The target is an excisionase family DNA binding protein from Lachnospiraceae, possibly a single domain of it.

Target sequence: MKTVVNETIKKEVSNSALTMTMDDFIGYIGAGKHTANKIVEQAKAKIYIGRRVLINMEKVKDYLNDISE

Starting minibinder sequence: MSKKQKKEIKKLLKEVKKLRKKFRKQLKKAAKKGGKAKKAIKKLKKLIILTEILIDILKDWLKNGKYDEDFWAFIIRIIKKLIKKIEKAEKQ

This is the structural model for those sequences.
Amino acid sequence: MKTVVNETIKKEVSNSALTMTMDDFIGYIGAGKHTANKIVEQAKAKIYIGRRVLINMEKVKDYLNDISE
Amino acid sequence: MSKKQKKEIKKLLKEVKKLRKKFRKQLKKAAKKGGKAKKAIKKLKKLIILTEILIDILKDWLKNGKYDEDFWAFIIRIIKKLIKKIEKAEKQ
């Protein structure tokens, strides 16, 4: 199965393009941690690198757009 | 945050709360229809969750007053789309 290798390569590319830490995400959206966590969970936007979590901003925006259509 | 932006956020908050109430009513009606309304039920549940998230964002903005301008504009656009959709649906 090639899924693990593909996930590793995908994570490295995403870090250079459209990701941010949870703290940066909270500042970006201007909301509290509880609100930020709700969005990230609904959008399934978490990227896990060991214990570190990064937020895929493309997934966040896709989630919000897809529902409002 | 300017006075104009704060007033607009308060107005939008009232409108999104109205949307949540309307979607909850529509969900109850769709649930009574069962399988015939299965797709509508799924969409309505997602819309209710979205309105809860939007309400939380708007409340936090009123409290904190800090946000990225691009994200602020994006969220406002989404809320206005939802308001227009329900208004058109009610007019038929």

All structures and binding effects described here are computed estimates, still to be confirmed by experiment.

The first round, I53V/D60L, alters the binder's second helix. Ile53 lies against target Lys38, Ile39, Gln42 and Tyr63, while Asp60 touches target Ala31 and hydrogen-bonds to Thr35 and the Gly32 backbone. The interface is predicted to be far less stable, so the starting design remains the incumbent, the best so far. The variant cannot be placed reliably on the target. Valine may underfill the site, or leucine may crowd the target's loop.

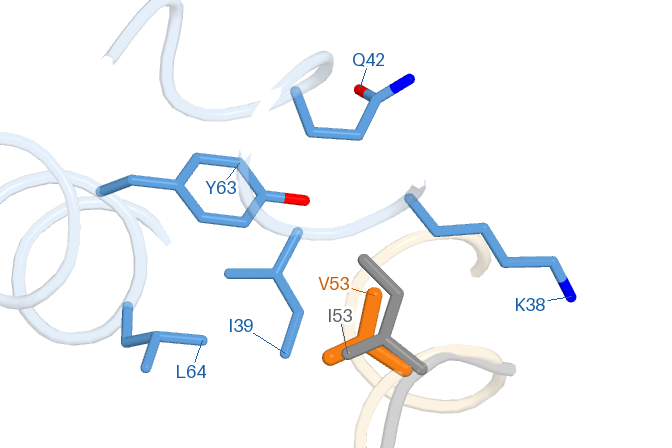
I53V laid onto the earlier design's pose near target Lys38, Ile39, Gln42 and Tyr63, with the old side chain gray, the new one orange and target residues blue. Each close-up shows one of several predicted models, with close polar atoms joined by dashes; only those that persist from model to model count as bonds in the text.

I57M replaces an isoleucine in the same helix that contacts target Ile39. The predicted interaction is essentially unaffected, and the incumbent stays. Methionine also reaches target Thr35, but binder Ile53 loses Gln42 and Tyr63, so gain and loss may cancel.

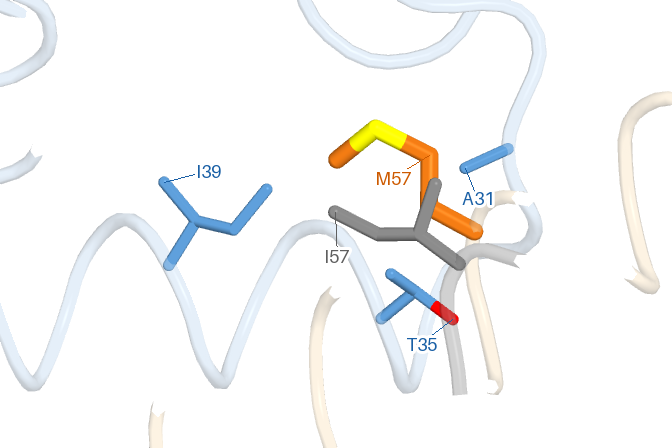
I57M beside target Ala31, Thr35 and Ile39.

D70S/L82R/K85A falls in the binder's third helix. Asp70 grazes target Tyr28, Leu82 rests on Ser68, and Lys85 hydrogen-bonds to the backbone of Ser68 and Glu69. All told, the variant is expected to bind more weakly and is discarded. Ser70 and Arg82 form hydrogen bonds to target Tyr28 and the Ser68 backbone, respectively, but Ala85 makes no lasting contact. Losing a long side chain at the target's C-terminal end may outweigh those gains.

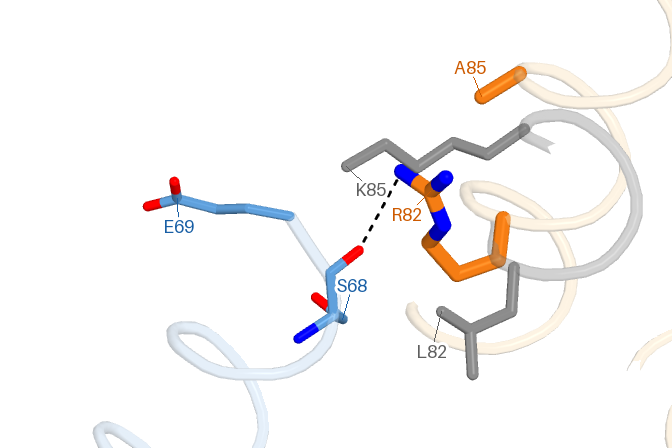
L82R and K85A beside target Ser68 and Glu69.

K46N/Y67F/K85M changes the same lysine, along with Lys46, which lies on target Ile67, and the binder's loop residue Tyr67, which skims target Tyr28, Ile29 and Gly30. The combination is modelled as affinity-neutral and is not adopted. Asn46 and Phe67 keep their predecessors' contacts, and Met85 lies against target Ser68 and Glu69. Reach may therefore matter more than charge at position 85.

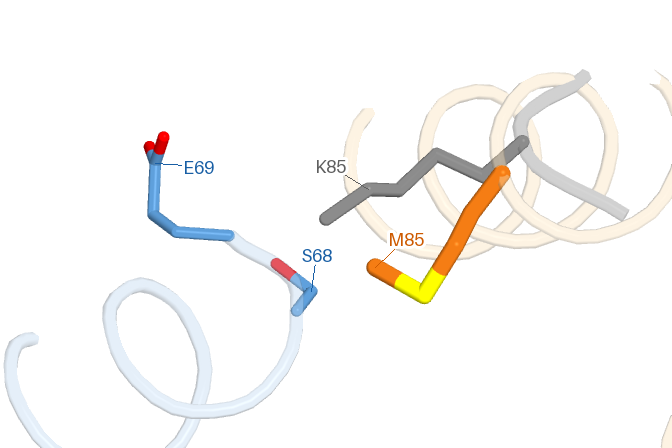
K85M beside target Ser68 and Glu69.

In N64R/D68E, binder Asn64 only brushes the target's Gly30–Gly32 loop, while Asp68 touches target Tyr28 and shares a backbone hydrogen bond with it. In short, better binding is predicted, and the variant becomes the incumbent. Arg64 reaches target Ala31, and Glu68 stays against Tyr28 without the backbone bond. Binder Asp70 now touches and hydrogen-bonds to Tyr28 too. Fuller coverage of this region plausibly helps, although neither mutation is tested alone.

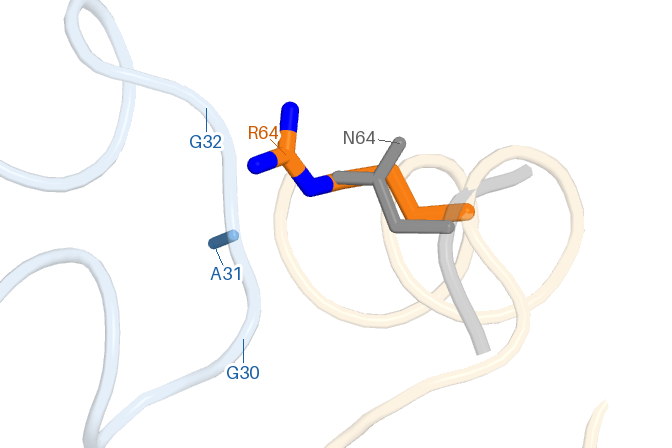
N64R beside target Gly30, Ala31 and Gly32.

D56Q/F71Y replaces Asp56, which contacts target Thr35 and forms a salt bridge with Lys38, and Phe71, which sits on target Tyr28 and Ile29. The pair probably impairs binding severely and is rejected. No dependable bound structure emerges. Glutamine removes a charge, and tyrosine may push a hydroxyl into a nonpolar patch, so either could contribute.

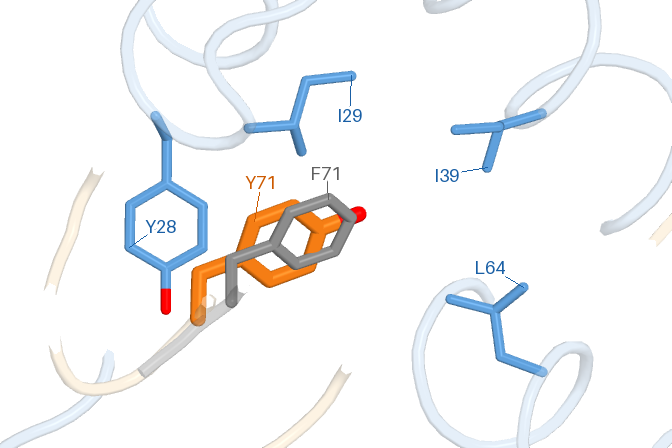
F71Y near target Tyr28, Ile29, Ile39 and Leu64.

K81R changes a third-helix lysine that scarcely meets target Ser68. The interface is predicted to be more stable, and the mutation is carried forward. Arg81 lies against Ser68 and hydrogen-bonds to both it and target Asn65, while binder Leu50 also gains contact with Ser68. The broad guanidinium group probably bridges these polar residues as lysine's single amine does not.

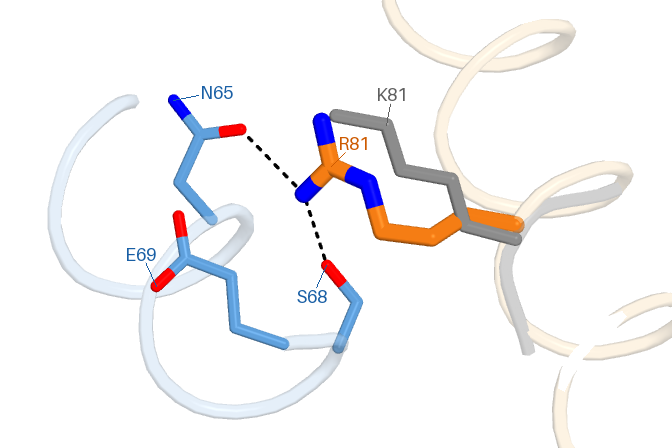
K81R beside target Asn65, Ser68 and Glu69.

L47K/F71L alters Leu47, which rests on target Ile67, and Phe71, on target Tyr28 and Ile29. The computed interaction is about the same, leaving the incumbent in place. Lys47 hydrogen-bonds to the target's Glu69 backbone, and Leu71 preserves the phenylalanine's contacts, suggesting that an aromatic ring is dispensable there. The second helix gains contacts around target Ile29, Gly30 and Thr35 but loses others at Lys38, Gln42 and Tyr63.

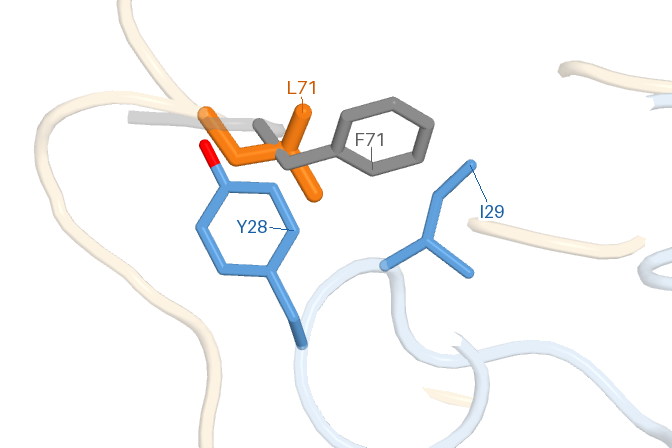
F71L beside target Tyr28 and Ile29.

L47I/D56Q/K85S concerns Leu47 on target Ile67, Asp56 at Thr35 and Lys38, and Lys85, which touches Glu69 and bonds to its backbone. Overall, weaker binding is predicted, and the variant is set aside. Ile47 keeps its contact, but Gln56 lacks the salt bridge, Ser85 falls away from the target, and binder Arg81 loses its bond to Ser68. These polar losses probably explain the decline. Since D56Q allows a bound structure here, F71Y may have contributed to the earlier, larger drop.

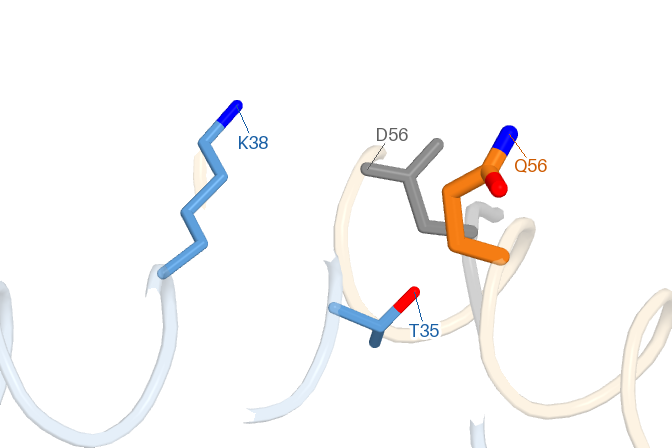
D56Q beside target Thr35 and Lys38.

In D60G/E68A/I78L, Asp60 engages target Ala31, Gly32 and Thr35, Glu68 touches Tyr28 and in the incumbent's model shares a backbone bond with it, and Ile78 contacts target Leu64, Asn65 and Ser68. The change is predicted to enhance affinity and gives a new incumbent. Gly60 merely grazes target Gly30, Ala68 stays on Tyr28, and Leu78 keeps only Leu64, so these residues' own contacts do not explain the gain. The second helix may settle more favorably: Ile53 gains target Thr35 and Leu64 while losing Lys38, and Leu47 moves from Ile67 to Ser68.

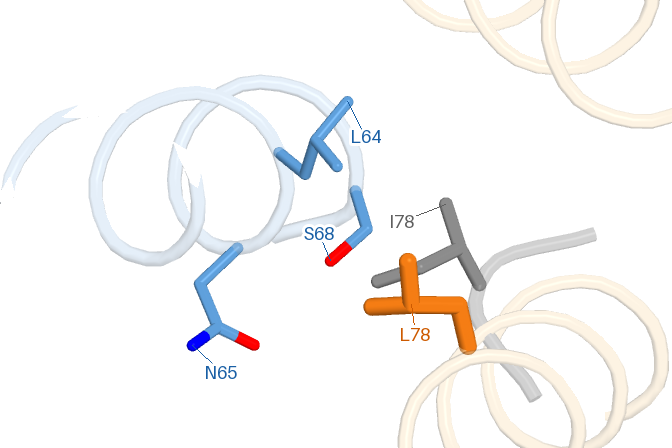
I78L beside target Leu64, Asn65 and Ser68.

R64Q/A68K/F74T replaces Arg64, now bonded to the backbone of target Gly30 and Ala31, Ala68 on target Tyr28, and Phe74, which spans target Lys61, Leu64 and Asn65. Put briefly, much worse binding is likely, and the incumbent stands. Lys68 retains Tyr28, but Gln64 and Thr74 hardly reach the target. Weakening two separate anchors at once could account for the size of the loss.

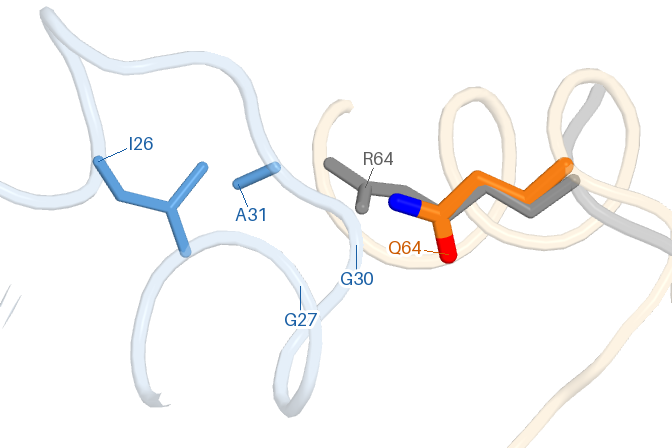
R64Q near target Ile26, Gly27, Gly30 and Ala31.

I49F/D56N changes Ile49, in marginal contact with target Lys38 and Tyr63, and Asp56, which now hydrogen-bonds to Thr35 and the Gly32 backbone. The pair probably impairs binding and is not kept. Phe49 adds packing against target Lys38, Gln42 and Tyr63, but Asn56 loses the Gly32 bond and binder Ile53 leaves Leu64. A carboxylate may suit the backbone there better than an amide, or the new ring may disturb the helix's fit.

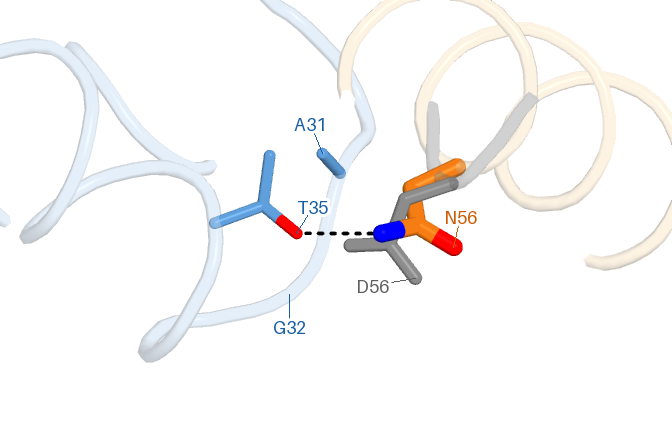
D56N beside target Ala31, Gly32 and Thr35.

W61Q removes a second-helix tryptophan that hydrogen-bonds to the backbone of target Ile29. The modelled interface is less stable, so tryptophan stays. Gln61 only skims target Ile29 and Gly30, while binder Asp70 loses its packing on Tyr28 and Lys85 its bond to Glu69. Glutamine can also donate a hydrogen bond, but the rigid indole probably positions its donor better.

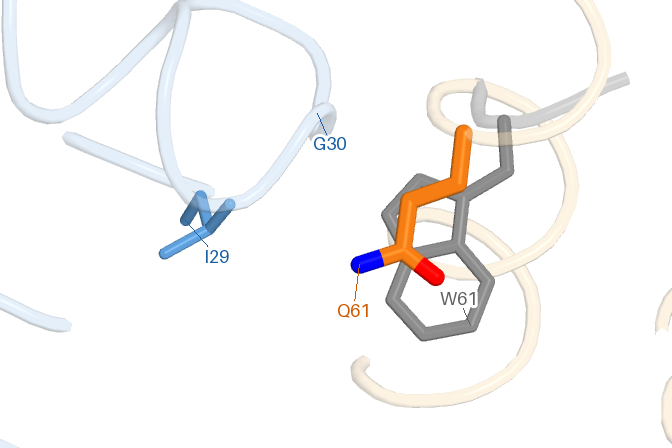
W61Q beside target Ile29 and Gly30.

K43N/F74I replaces Lys43, which touches target Glu69 and bonds to the backbone of Ile67 and Glu69, and Phe74, on target Lys61, Leu64 and Asn65. The predicted interaction suffers greatly, and the variant is dropped. Asn43 holds no stable contact, and Ile74 retains only Lys61. As with threonine, a smaller, branched residue seems unable to replace the ring at position 74, though the lost lysine may matter as well.

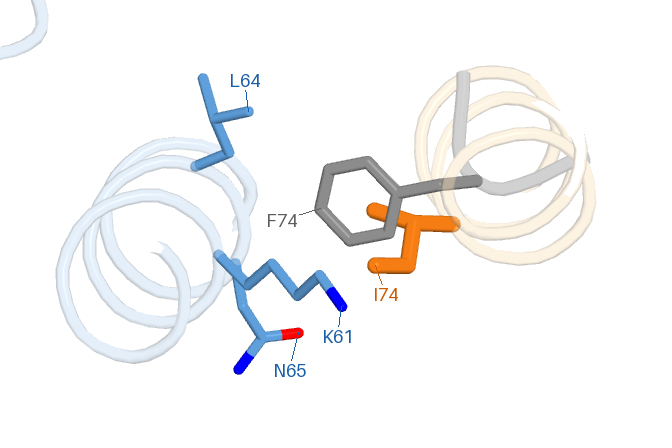
F74I beside target Lys61, Leu64 and Asn65.

L47K/L50H/L82F alters binder leucines around target Ser68: Leu47 touches it, Leu50 covers it and Ile67, and Leu82 is barely in reach. On balance, the variant is expected to bind more weakly and is not adopted. The binder shifts, with Lys47 disengaged, His50 on target Tyr63 and Ile67, and Phe82 on Ile67 and Ser68. Binder Asp56 regains its salt bridge with Lys38, but Ile53 loses Thr35 and Leu64. Since L47K was tolerated in an earlier combination, the new rings may be what displaces the helix.

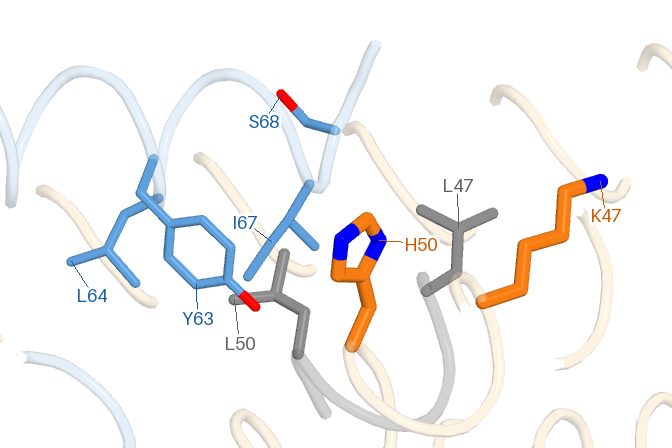
L50H and L47K near target Tyr63, Leu64, Ile67 and Ser68.

L50F/I53K/D56K changes Leu50 on target Ile67 and Ser68, Ile53 on Thr35, Ile39 and Leu64, and Asp56, bonded to Gly32 and Thr35. The change is predicted to reduce affinity sharply and is rejected. No credible bound arrangement is found. Lys53 would plausibly bury a charge among nonpolar residues, and Lys56 would put a positive charge near target Lys38 in place of a hydrogen-bond acceptor.

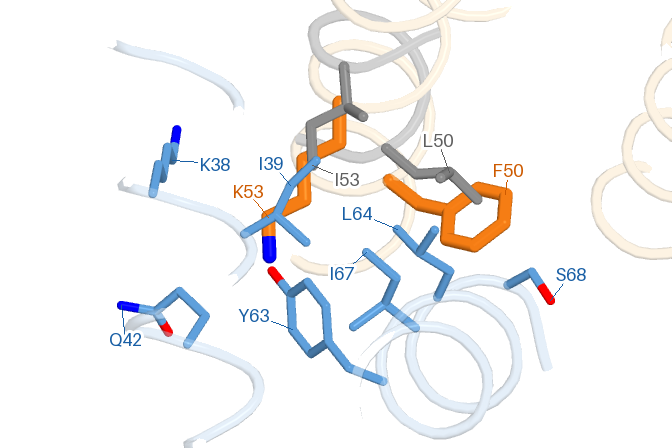
I53K and L50F laid onto the earlier design's pose near target Lys38, Ile39, Tyr63, Leu64, Ile67 and Ser68.

The best design overall is the incumbent from the tenth round, which differs from the start by D60G/N64R/D68A/I78L/K81R and is predicted to bind far better.

Final sequence: MSKKQKKEIKKLLKEVKKLRKKFRKQLKKAAKKGGKAKKAIKKLKKLIILTEILIDILKGWLKRGKYAEDFWAFIIRLIKRLIKKIEKAEKQ

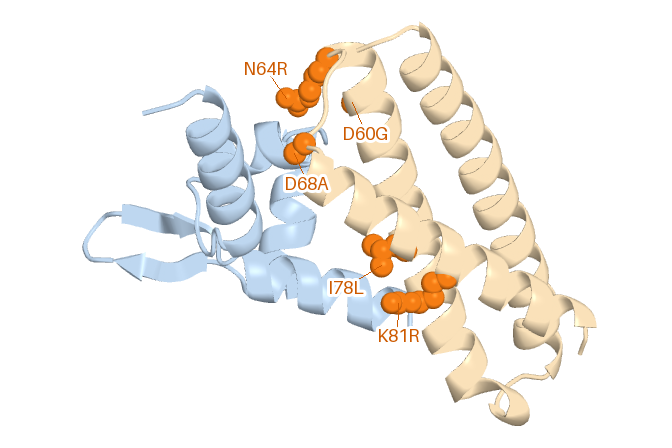
The final complex, with the target pale blue, the binder pale orange and side chains that differ from the start as orange spheres.

The predictions favor a binder with a nonpolar center: Leu50 and Ile53 against target Ile39, Leu64 and Ile67, phenylalanine or leucine at 71 on Tyr28 and Ile29, and Phe74 and Leu78 over Leu64. Around the target's Ile29–Thr35 stretch, they favor Asp56 as a hydrogen-bond acceptor and Trp61 and Arg64 as donors to exposed backbone, with room for small residues at binder positions 60 and 68. At the target's C-terminal end, they favor Arg81 on Asn65 and Ser68, Lys43 on the backbone, and a long side chain at 85.

The predictions disfavor glutamine at 61, shorter or charged replacements for Ile53, loss of the carboxylate at 56, rings at 50, smaller residues at 74 and short ones at 43 or 85. Only the preferences for Trp61 and Arg81 among these rest on single mutations; the rest are inferred from combinations.